Target: DUF1652 domain-containing protein from the Pseudomonas syringae group.

Target sequence: MYSKPDLQRILETAFSPSRCECVMAANDTFSVKLLNPESGDLQLYVTGMPLSELSTSRSIARLVLSLKEQRDLMGQMELSMKRLG

Starting nanobody (VHH), numbered sequentially along the chain: QVQLVESVGGLVQPGDSLRLSCAASGPSLSFYNMAWFRQVPGKEREFVSHISSSGFTFYADSVEGRFTISRDSAKRTVYLQMNTLAPEDTAAYYCAAISNYIIISRSADQYDSWGQGTLVTVSS

Predicted starting complex, target first:
Amino acid sequence: MYSKPDLQRILETAFSPSRCECVMAANDTFSVKLLNPESGDLQLYVTGMPLSELSTSRSIARLVLSLKEQRDLMGQMELSMKRLG
Amino acid sequence: QVQLVESVGGLVQPGDSLRLSCAASGPSLSFYNMAWFRQVPGKEREFVSHISSSGFTFYADSVEGRFTISRDSAKRTVYLQMNTLAPEDTAAYYCAAISNYIIISRSADQYDSWGQGTLVTVSS
């Protein structure tokens, strides 16, 4: 199984072009911030996730894909709100 | 502000199924991340399941494969389908929401709107 430093490296490289700040907490949870690489604006913040979500390469890939899709949809929803207002 | 009201829970037998619903009123729910938590007296609220504004779902290990979260934003309702219930599922169940839509969390402290809770009892 992956070590915490290995998991952190995997997550921090998985979300290009977004900059990823990953924290592995002492209570066996992790958090992920995805940031716009040019502006530094926060795109998505995930907290309180159990390390068990990172137990296999399949579960990691599923999580990464899900978070990328959430990030992209949040961006689309934010643009739609600005257009309406 | 979002107001959340859970359906009436129930007393069921082990192996039974039960569906909870959470009716919401207020701003459009298409932008809110929603979750179910549960609590046994004397313990902290425990994460059960989450559905993000984009429709992606996450589950606690203890319920994955047995519980399904879904939502009908046109009716402003979130559902929790609970199958294969066991005595350890006995708890008060709470519907919760995060108004800051860029936040996804399994931690109760991130949720800023809560229902009143509904009791589910699974007995022999």
């Amino acid at each position: 199984m992956y070590s915490k430093p290995d998991l952190q490296r995997i997550l921090e490289t998985a979300f290009s072009p977004s900059r990823c700040e990953c924290v592995m907490a002492a209570n066996d949870t992790f958090s992920v911030k995805l940031l716009n690489p040019e502006s530094g604006d926060l795109q998505l913040y995930v907290t309180g996730m159990p390390l068990s979500e990172l137990s296999t390469s399949r579960s990691i890939a599923r999580l990464v894909l899900s978070l990328k899709e959430q990030r992209d949809l949040m961006g689309q929803m934010e643009l739609s709100m600005k257009r309406l207002g | 502000q979002v107001q959340l009201v859970e359906s009436v829970g129930g007393l069921v037998q082990p192996g039974d199924s039960l569906r909870l619903s959470c009716a919401a009123s207020g701003p459009s729910l298409s932008f809110y991340n929603m979750a179910w938590f549960r609590q046994v007296p004397g313990k902290e609220r425990e994460f059960v399941s989450h559905i993000s504004s984009s429709g992606f779902t996450f589950y606690a290990d203890s319920v994955e494969g047995r519980f399904t979260i879904s939502r009908d934003s046109a009716k402003r309702t979130v559902y929790l389908q609970m199958n294969t219930l066991a005595p350890e599922d006995t708890a008060a169940y709470y519907c919760a929401a995060i108004s800051n839509y860029i936040i996804i969390s399994r931690s109760a402290d991130q949720y800023d709107s809560w229902g009143q809770g509904t009791l589910v009892t699974v007995s022999s």

All structures and outcomes below are computational predictions, with no laboratory measurement behind them.

## Mutant 1

Relative to the starting design, which is the first incumbent, F31H/R106F is predicted to bind worse. In the incumbent, F31 of CDR1 rests against target M77 and M81. R106 of CDR3 hydrogen-bonds through its backbone to target T47, lies against M49 and P50, and forms a salt bridge with E53. Histidine is more polar than phenylalanine, and F106 cannot pair with a carboxylate. The mutant has no reliable bound model, so either change could be responsible.

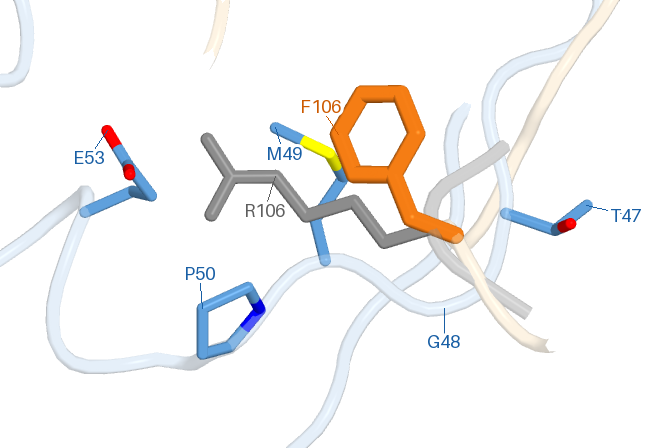
R106F overlaid on the incumbent's pose near target T47, M49, P50 and E53, with the old side chain gray, the new one orange and target residues blue. Dashes in these pictures mark polar contacts in a single prediction; only those that persist from model to model count as bonds in the text.

## Mutant 2

For the binder carrying F56D/Y59F/S105G, predicted association is disfavored relative to the incumbent. In CDR2, F56 grazes target S66 and Q70, while Y59 makes no consistent contact. S105 of CDR3 hydrogen-bonds to target T47, including its backbone. No dependable pose emerges, but glycine removes a hydroxyl and may loosen the loop, and aspartate brings charge to the interface edge.

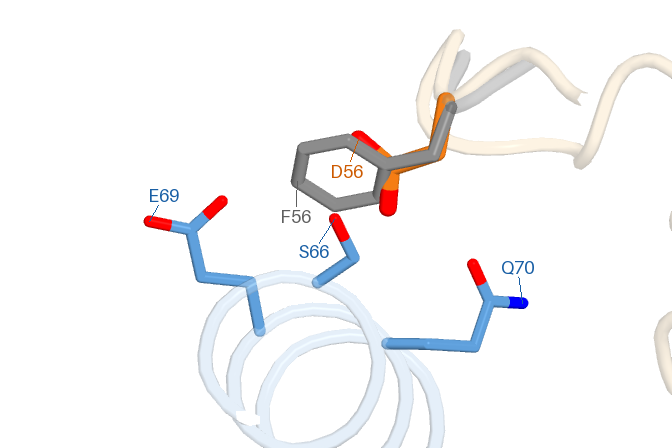
F56D overlaid on the incumbent's pose near target S66, E69 and Q70.

## Mutant 3

Carrying S52G/F58L/Y101E, the design is expected to bind about as well as the incumbent, which is retained. G52 in CDR2 gives up serine's hydrogen bond to target Q70, while L58 and E101 preserve the contacts with target M49 and M74, respectively. Binder I103 gains packing on target Y45, and binder F31 loses target M81. Aromatic rings at 58 and 101 appear dispensable here.

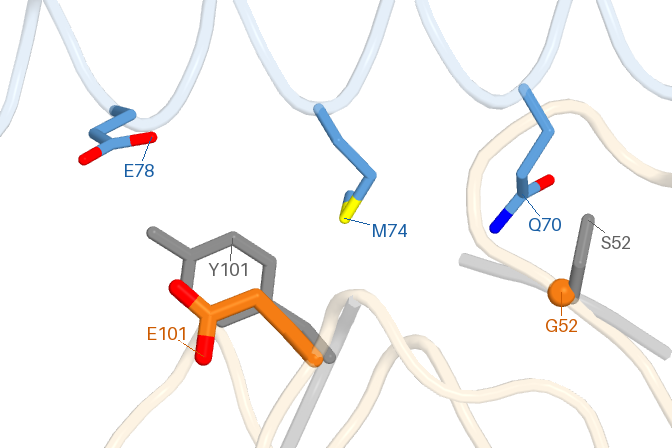
Y101E and S52G with target Q70, M74 and E78.

## Mutant 4

The affinity prediction for F31K/S52R/I104Y is a decline from the incumbent. I104 of CDR3 pairs its backbone with target Y45 and T47, like an added β-strand, and sets its side chain against L44, V46 and Q70. Tyrosine may fit that space poorly. The other substitutions put long cations where F31 meets target methionines and S52 bonds to target Q70. Without a credible pose, the causes cannot be separated.

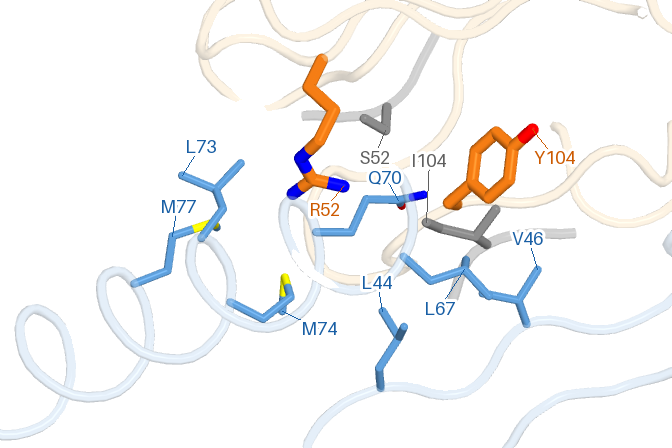
I104Y and S52R with target L44, V46, L67, Q70 and M74.

## Mutant 5

Against the target, S30P/S54R/S105Y is predicted to perform worse than the incumbent. S30 of CDR1 only brushes target M77, whereas S54 of CDR2 hydrogen-bonds to target Q70 and touches L73. Arginine adds charge beside that leucine, and tyrosine is unlikely to reproduce the short-range bonds from S105 to target T47. These explanations are tentative, since the mutant cannot be placed with confidence.

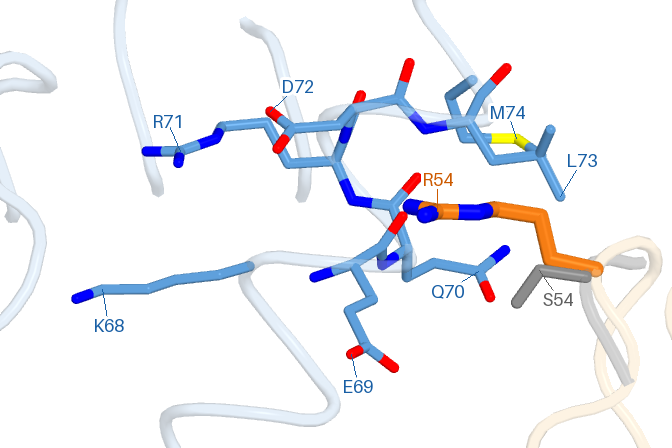
S54R overlaid on the incumbent's pose near target E69, Q70, L73 and M74.

## Mutant 6

Relative to the incumbent, I103W/I104L/R106S is predicted to bind more weakly. All three substitutions fall in the CDR3 segment that runs along the target strand. Tryptophan enlarges a residue that only skims target Y45, leucine loses the β-branching that favors an extended backbone, and serine is too short to cover target M49 and P50 as R106 does. The binding mode becomes uncertain.

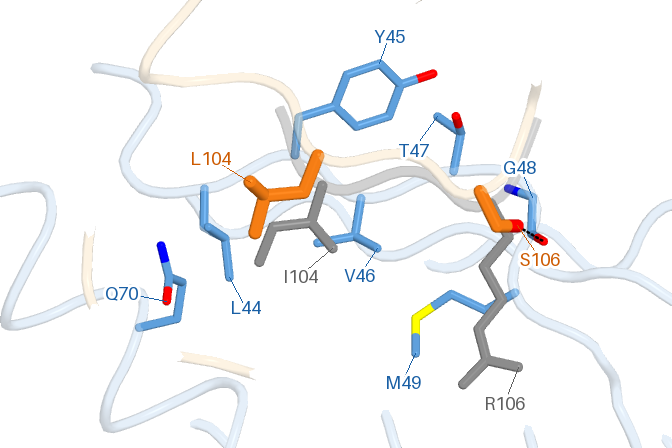
I104L and R106S with target L44 to M49 and Q70.

## Mutant 7

With N100R/S105G/R106G, modelled association is disfavored relative to the incumbent. N100 of CDR3 has no persistent target contact, but the two glycines strip away side chains that engage target T47, M49, P50 and E53. Consecutive glycines may also make the segment costlier to order, although no trustworthy pose is available to show this.

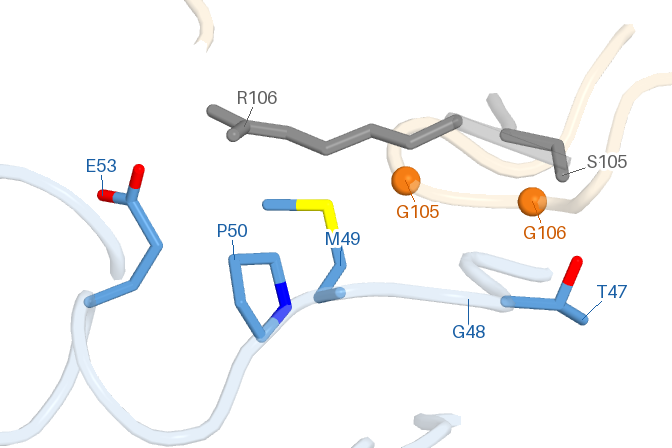
R106G and S105G overlaid on the incumbent's pose near target T47, M49, P50 and E53.

## Mutant 8

Carrying I102L/S107A, the design is predicted to be a much stronger binder, and it becomes the incumbent. L102 of CDR3 keeps the backbone bond to target Y45 and the packing on L42, and now also reaches M74. A107 remains peripheral, grazing target T47 but no longer G48. Binder Y101 gains contact with target M77, and binder I103 with target Y45. Leucine's more distal branch plausibly bridges the target's strand and helix, though neither substitution is tested alone.

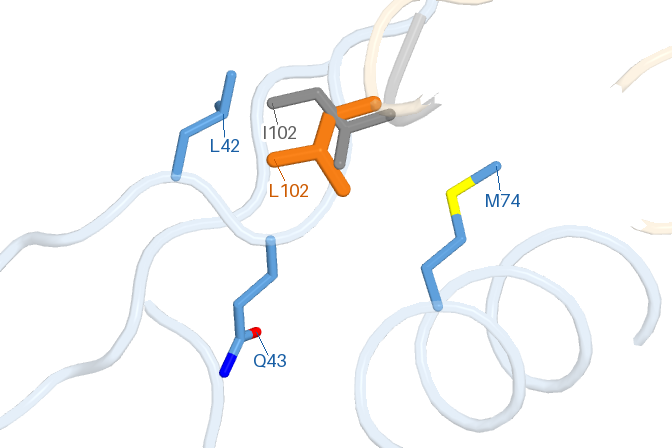
I102L with target L42, Q43 and M74.

## Mutant 9

The affinity prediction for F58R/I104F/R106K is a steep decline from the incumbent. Arginine replaces a ring that rests on target M49, and phenylalanine may crowd the site where I104 meets target L44 and V46. Lysine keeps the charge of R106 but lacks its flat guanidinium group. With no reliable complex, the loss cannot be assigned to one position.

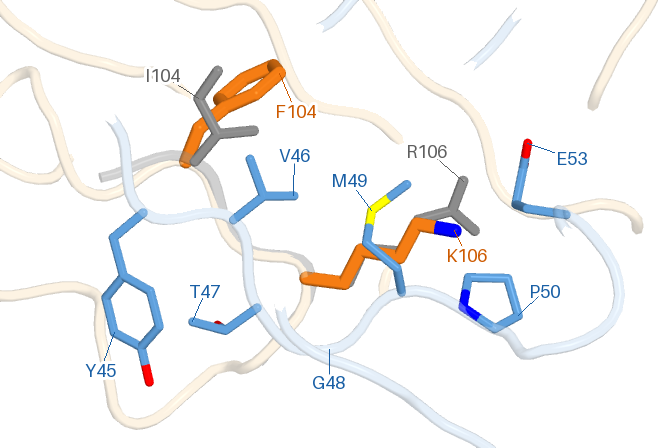
I104F and R106K overlaid on the incumbent's pose near target V46, T47, M49, P50 and E53.

## Mutant 10

Against the target, F56T/R106S is expected to perform far worse than the incumbent. F56 by now packs against target S66 and Q70, and R106 spans target G48, M49 and P50 while pairing with E53. Both replacements are small and polar, so lost surface coverage is a reasonable inference, although the mutant's placement is unresolved.

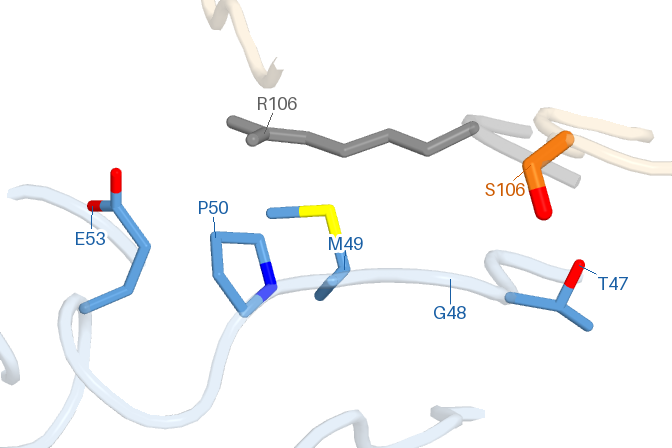
R106S with target T47, G48, M49, P50 and E53.

## Mutant 11

Relative to the incumbent, F31I/Y101F/L102K is predicted to bind much worse. I31 and F101 remain hydrophobic at sites facing target M81 and, for 101, also M74 and M77. The sharpest chemical change is K102, which puts a charge where leucine lies between target L42 and M74. Desolvating it could be costly, but no dependable pose supports this reading.

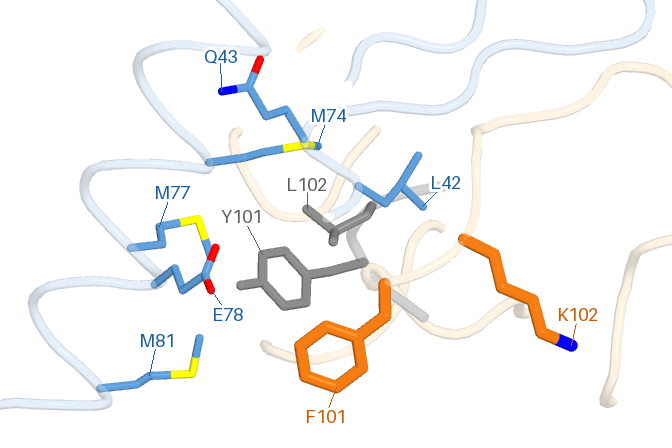
Y101F and L102K overlaid on the incumbent's pose near target L42, M74, M77 and M81.

## Mutant 12

For the binder carrying F31M/I104F/S105H, predicted association is strongly disfavored relative to the incumbent. Methionine keeps position 31 nonpolar opposite target M81. The other substitutions put rings on adjacent CDR3 residues, where I104 fits against target L44 and V46 and S105 bonds to T47. Their bulk may disturb strand pairing, though the modelling settles on no clear arrangement.

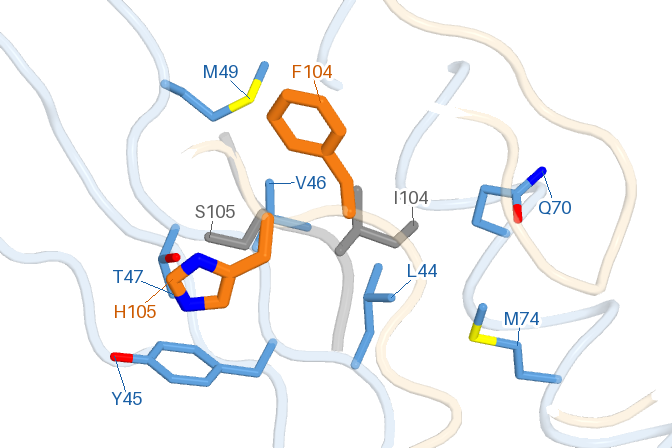
I104F and S105H overlaid on the incumbent's pose near target L44, Y45, V46 and T47.

## Mutant 13

Carrying S54L/F56V/R106Y, the design is expected to be a far stronger binder, and it takes over as incumbent. L54 trades the hydrogen bond to target Q70 for nonpolar contact with M74, while keeping L73. V56 adds target E69 to its contacts with S66 and Q70. Y106 gives up the salt bridge to target E53 but retains the backbone bond to T47 and covers V46, M49 and P50.

Binder F58 shifts from target M49 to L63, S66 and L67, while binder L102 and I103 lose their packing on target L42 and Y45, respectively. Closer hydrophobic fit along the helix may explain the gain, which belongs to the three substitutions jointly. The salt bridge is evidently not essential in this combination.

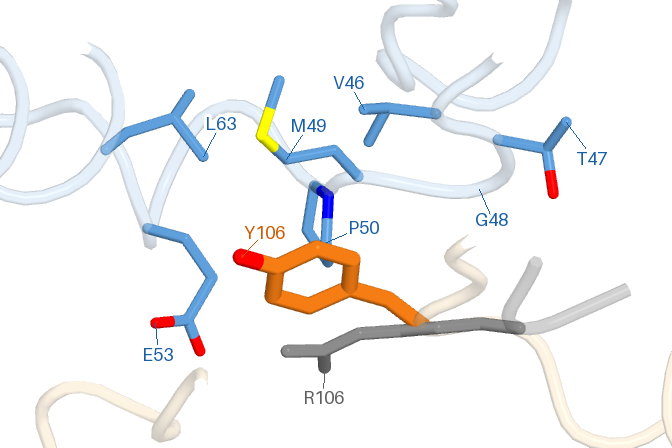
R106Y with target V46, T47, M49, P50 and E53.

## Mutant 14

The affinity prediction for Y101W/I104L/A107K is a large decline from the incumbent. W101 touches target M74 and M77 just as tyrosine does. L104 keeps the backbone bonds to target Y45 and T47 and adds packing on V46, while K107 settles against target G48. These contacts are preserved or extended, so they do not explain the loss.

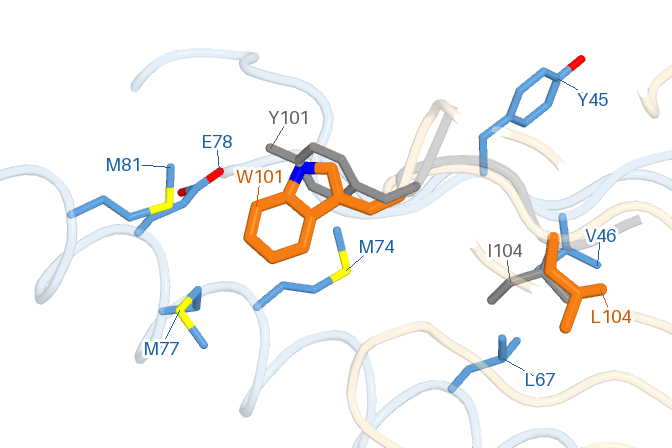
I104L and Y101W with target Y45, V46, M74 and M77.

## Mutant 15

Against the target, L102N/I104W is predicted to perform worse than the incumbent. Both residues maintain their backbone pairing. N102 gains a hydrogen bond to the backbone of target Q43 but loses the contact with M74. W104 reaches target V46, S66 and L67, and binder F58 loses those last two partners. The indole may be displacing an existing contact instead of filling empty space.

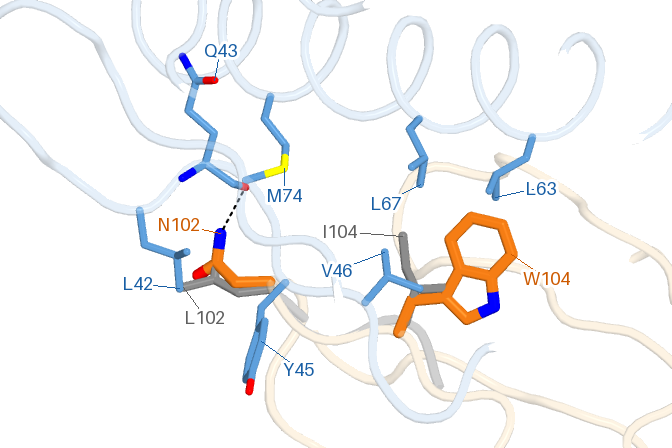
I104W and L102N with target Q43, Y45, V46, L67 and M74.

## Mutant 16

Relative to the incumbent, V56I/I104R/Y106S is expected to bind far worse. Isoleucine is a modest enlargement opposite target S66, E69 and Q70. Arginine, however, introduces charge into the strand-pairing segment near nonpolar target residues, and serine removes the ring covering target V46, M49 and P50. Either could be why no convincing complex is obtained.

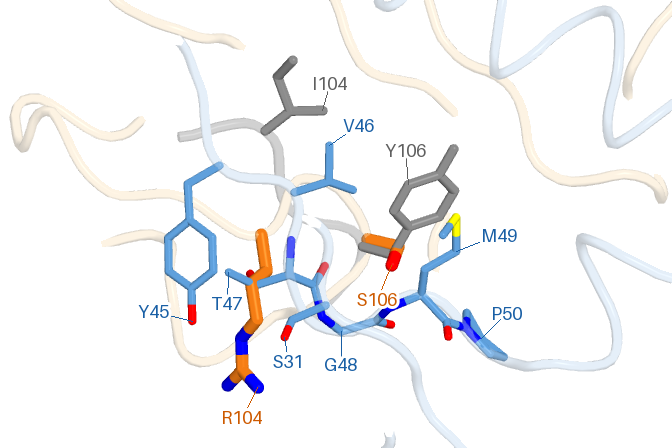
Y106S and I104R overlaid on the incumbent's pose near target Y45 to P50.

## Mutant 17

With F31R/Q110S, modelled association is on par with the incumbent, which stays in place. Position 31 now makes no lasting target contact with either side chain, and position 110 of CDR3 only brushes target T47 before and after. Binder S105 loses a hydrogen bond to target T47 without evident cost. The tolerance is consistent with both substitutions lying at the periphery.

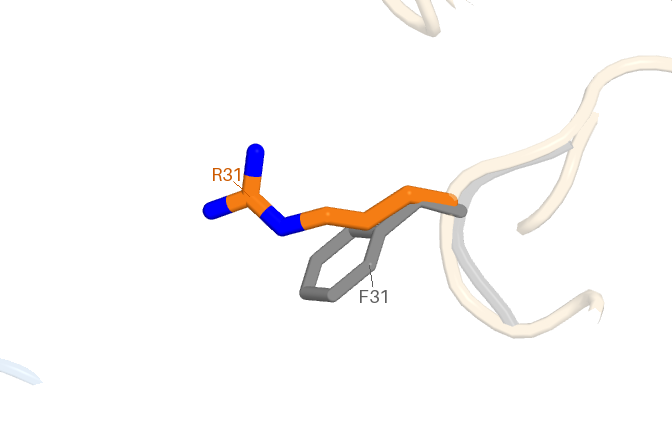
F31R, with no target residue near enough to be drawn.

## Mutant 18

Carrying S52D/V56P/Y101R, the design is predicted to be a much weaker binder than the incumbent. D52 keeps the hydrogen bond to target Q70 and also packs against it. P56 leaves target S66 and E69, touching Q70 and L73 instead. R101 exchanges packing on target M74 and M77 for a backbone hydrogen bond to Q70. Binder L102 regains target L42, while binder S105 loses a bond to target T47. Burying aspartate or reshaping CDR2 with proline may be the cost.

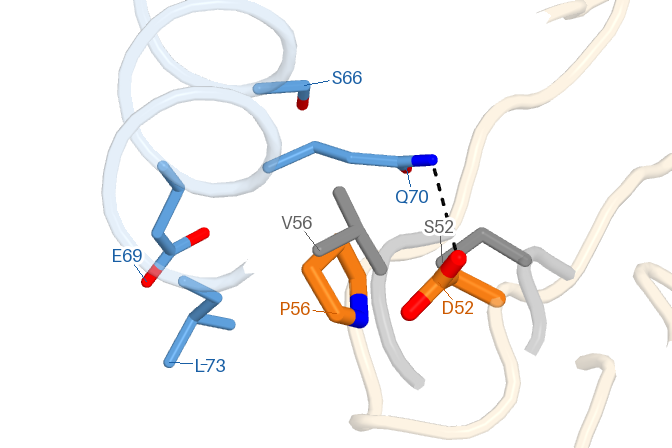
V56P and S52D with target S66, E69, Q70 and L73.

## Mutant 19

The affinity prediction for S52T/F58I/Y101P is an improvement, making this mutant the incumbent. T52 retains the hydrogen bond to target Q70 and adds packing without adding charge. I58 only lightly contacts target L63, S66 and L67, and P101 merely grazes target Q70 and M74. Meanwhile, binder L102, I104 and Y106 gain packing on target L42, L44 and G48, respectively. Smaller neighbors may let CDR3 seat more closely, but the individual contributions are unknown.

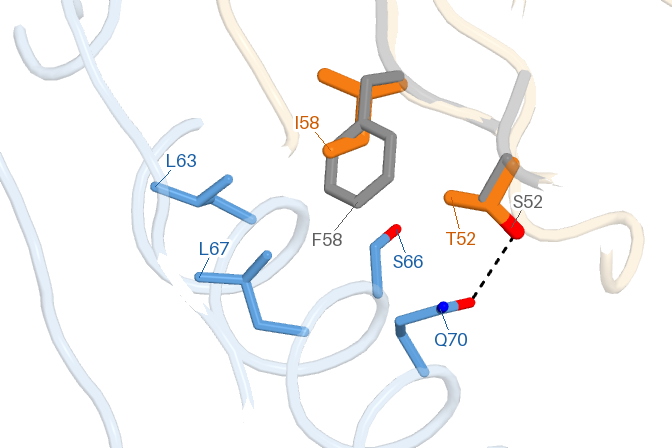
F58I and S52T with target L63, S66, L67 and Q70.

## Final design and the target's preferences

Mutant 19 is the best design overall, with a confidently modelled interface and far better predicted binding than the start. It carries S52T, S54L, F56V, F58I, Y101P, I102L, R106Y and S107A.

Final sequence: QVQLVESVGGLVQPGDSLRLSCAASGPSLSFYNMAWFRQVPGKEREFVSHITSLGVTIYADSVEGRFTISRDSAKRTVYLQMNTLAPEDTAAYYCAAISNPLIISYAADQYDSWGQGTLVTVSS

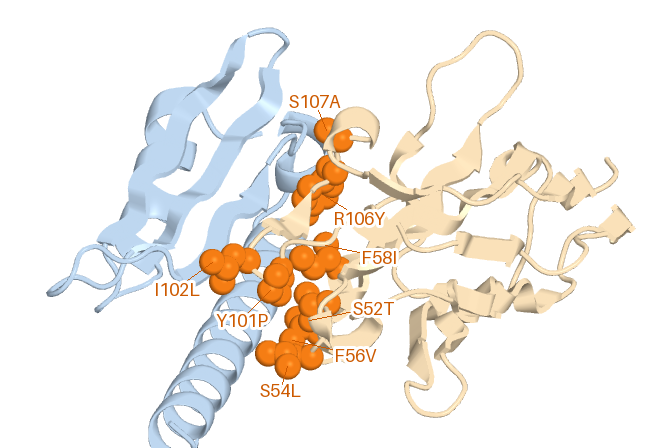
The final complex, with the target pale blue, the binder pale orange and side chains that differ from the start shown as orange spheres.

The predictions favor a CDR3 that pairs with the target strand, through backbone bonds from binder 102, 104 and 106 to target Y45 and T47. The preferred side chains are leucine at 102 against target L42, isoleucine at 104 against L44 and V46, serine at 105 bonding to T47, and tyrosine at 106 over V46 and G48 to P50. Every mutant altering 104 or 105 is predicted to bind worse, though each carries other substitutions too.

Along the target helix, the predictions favor compact, uncharged CDR2 residues: threonine at 52 for target Q70, leucine at 54 for L73 and M74, and valine at 56 for S66, E69 and Q70. The backbone of binder T57 bonds to target S66, and framework D61 and E64 form salt bridges with target R62, although D61 also lies near the like-charged target E53. Binder positions 58 and 101 need not be aromatic, and 31 and 110 appear permissive once these contacts are in place.

The changes to avoid, judging from the combinations modelled, are charge at binder 52, 54, 56, 102 or 104, polar residues at 102, rings at 104 or 105, glycine at 105, and very small residues at 106.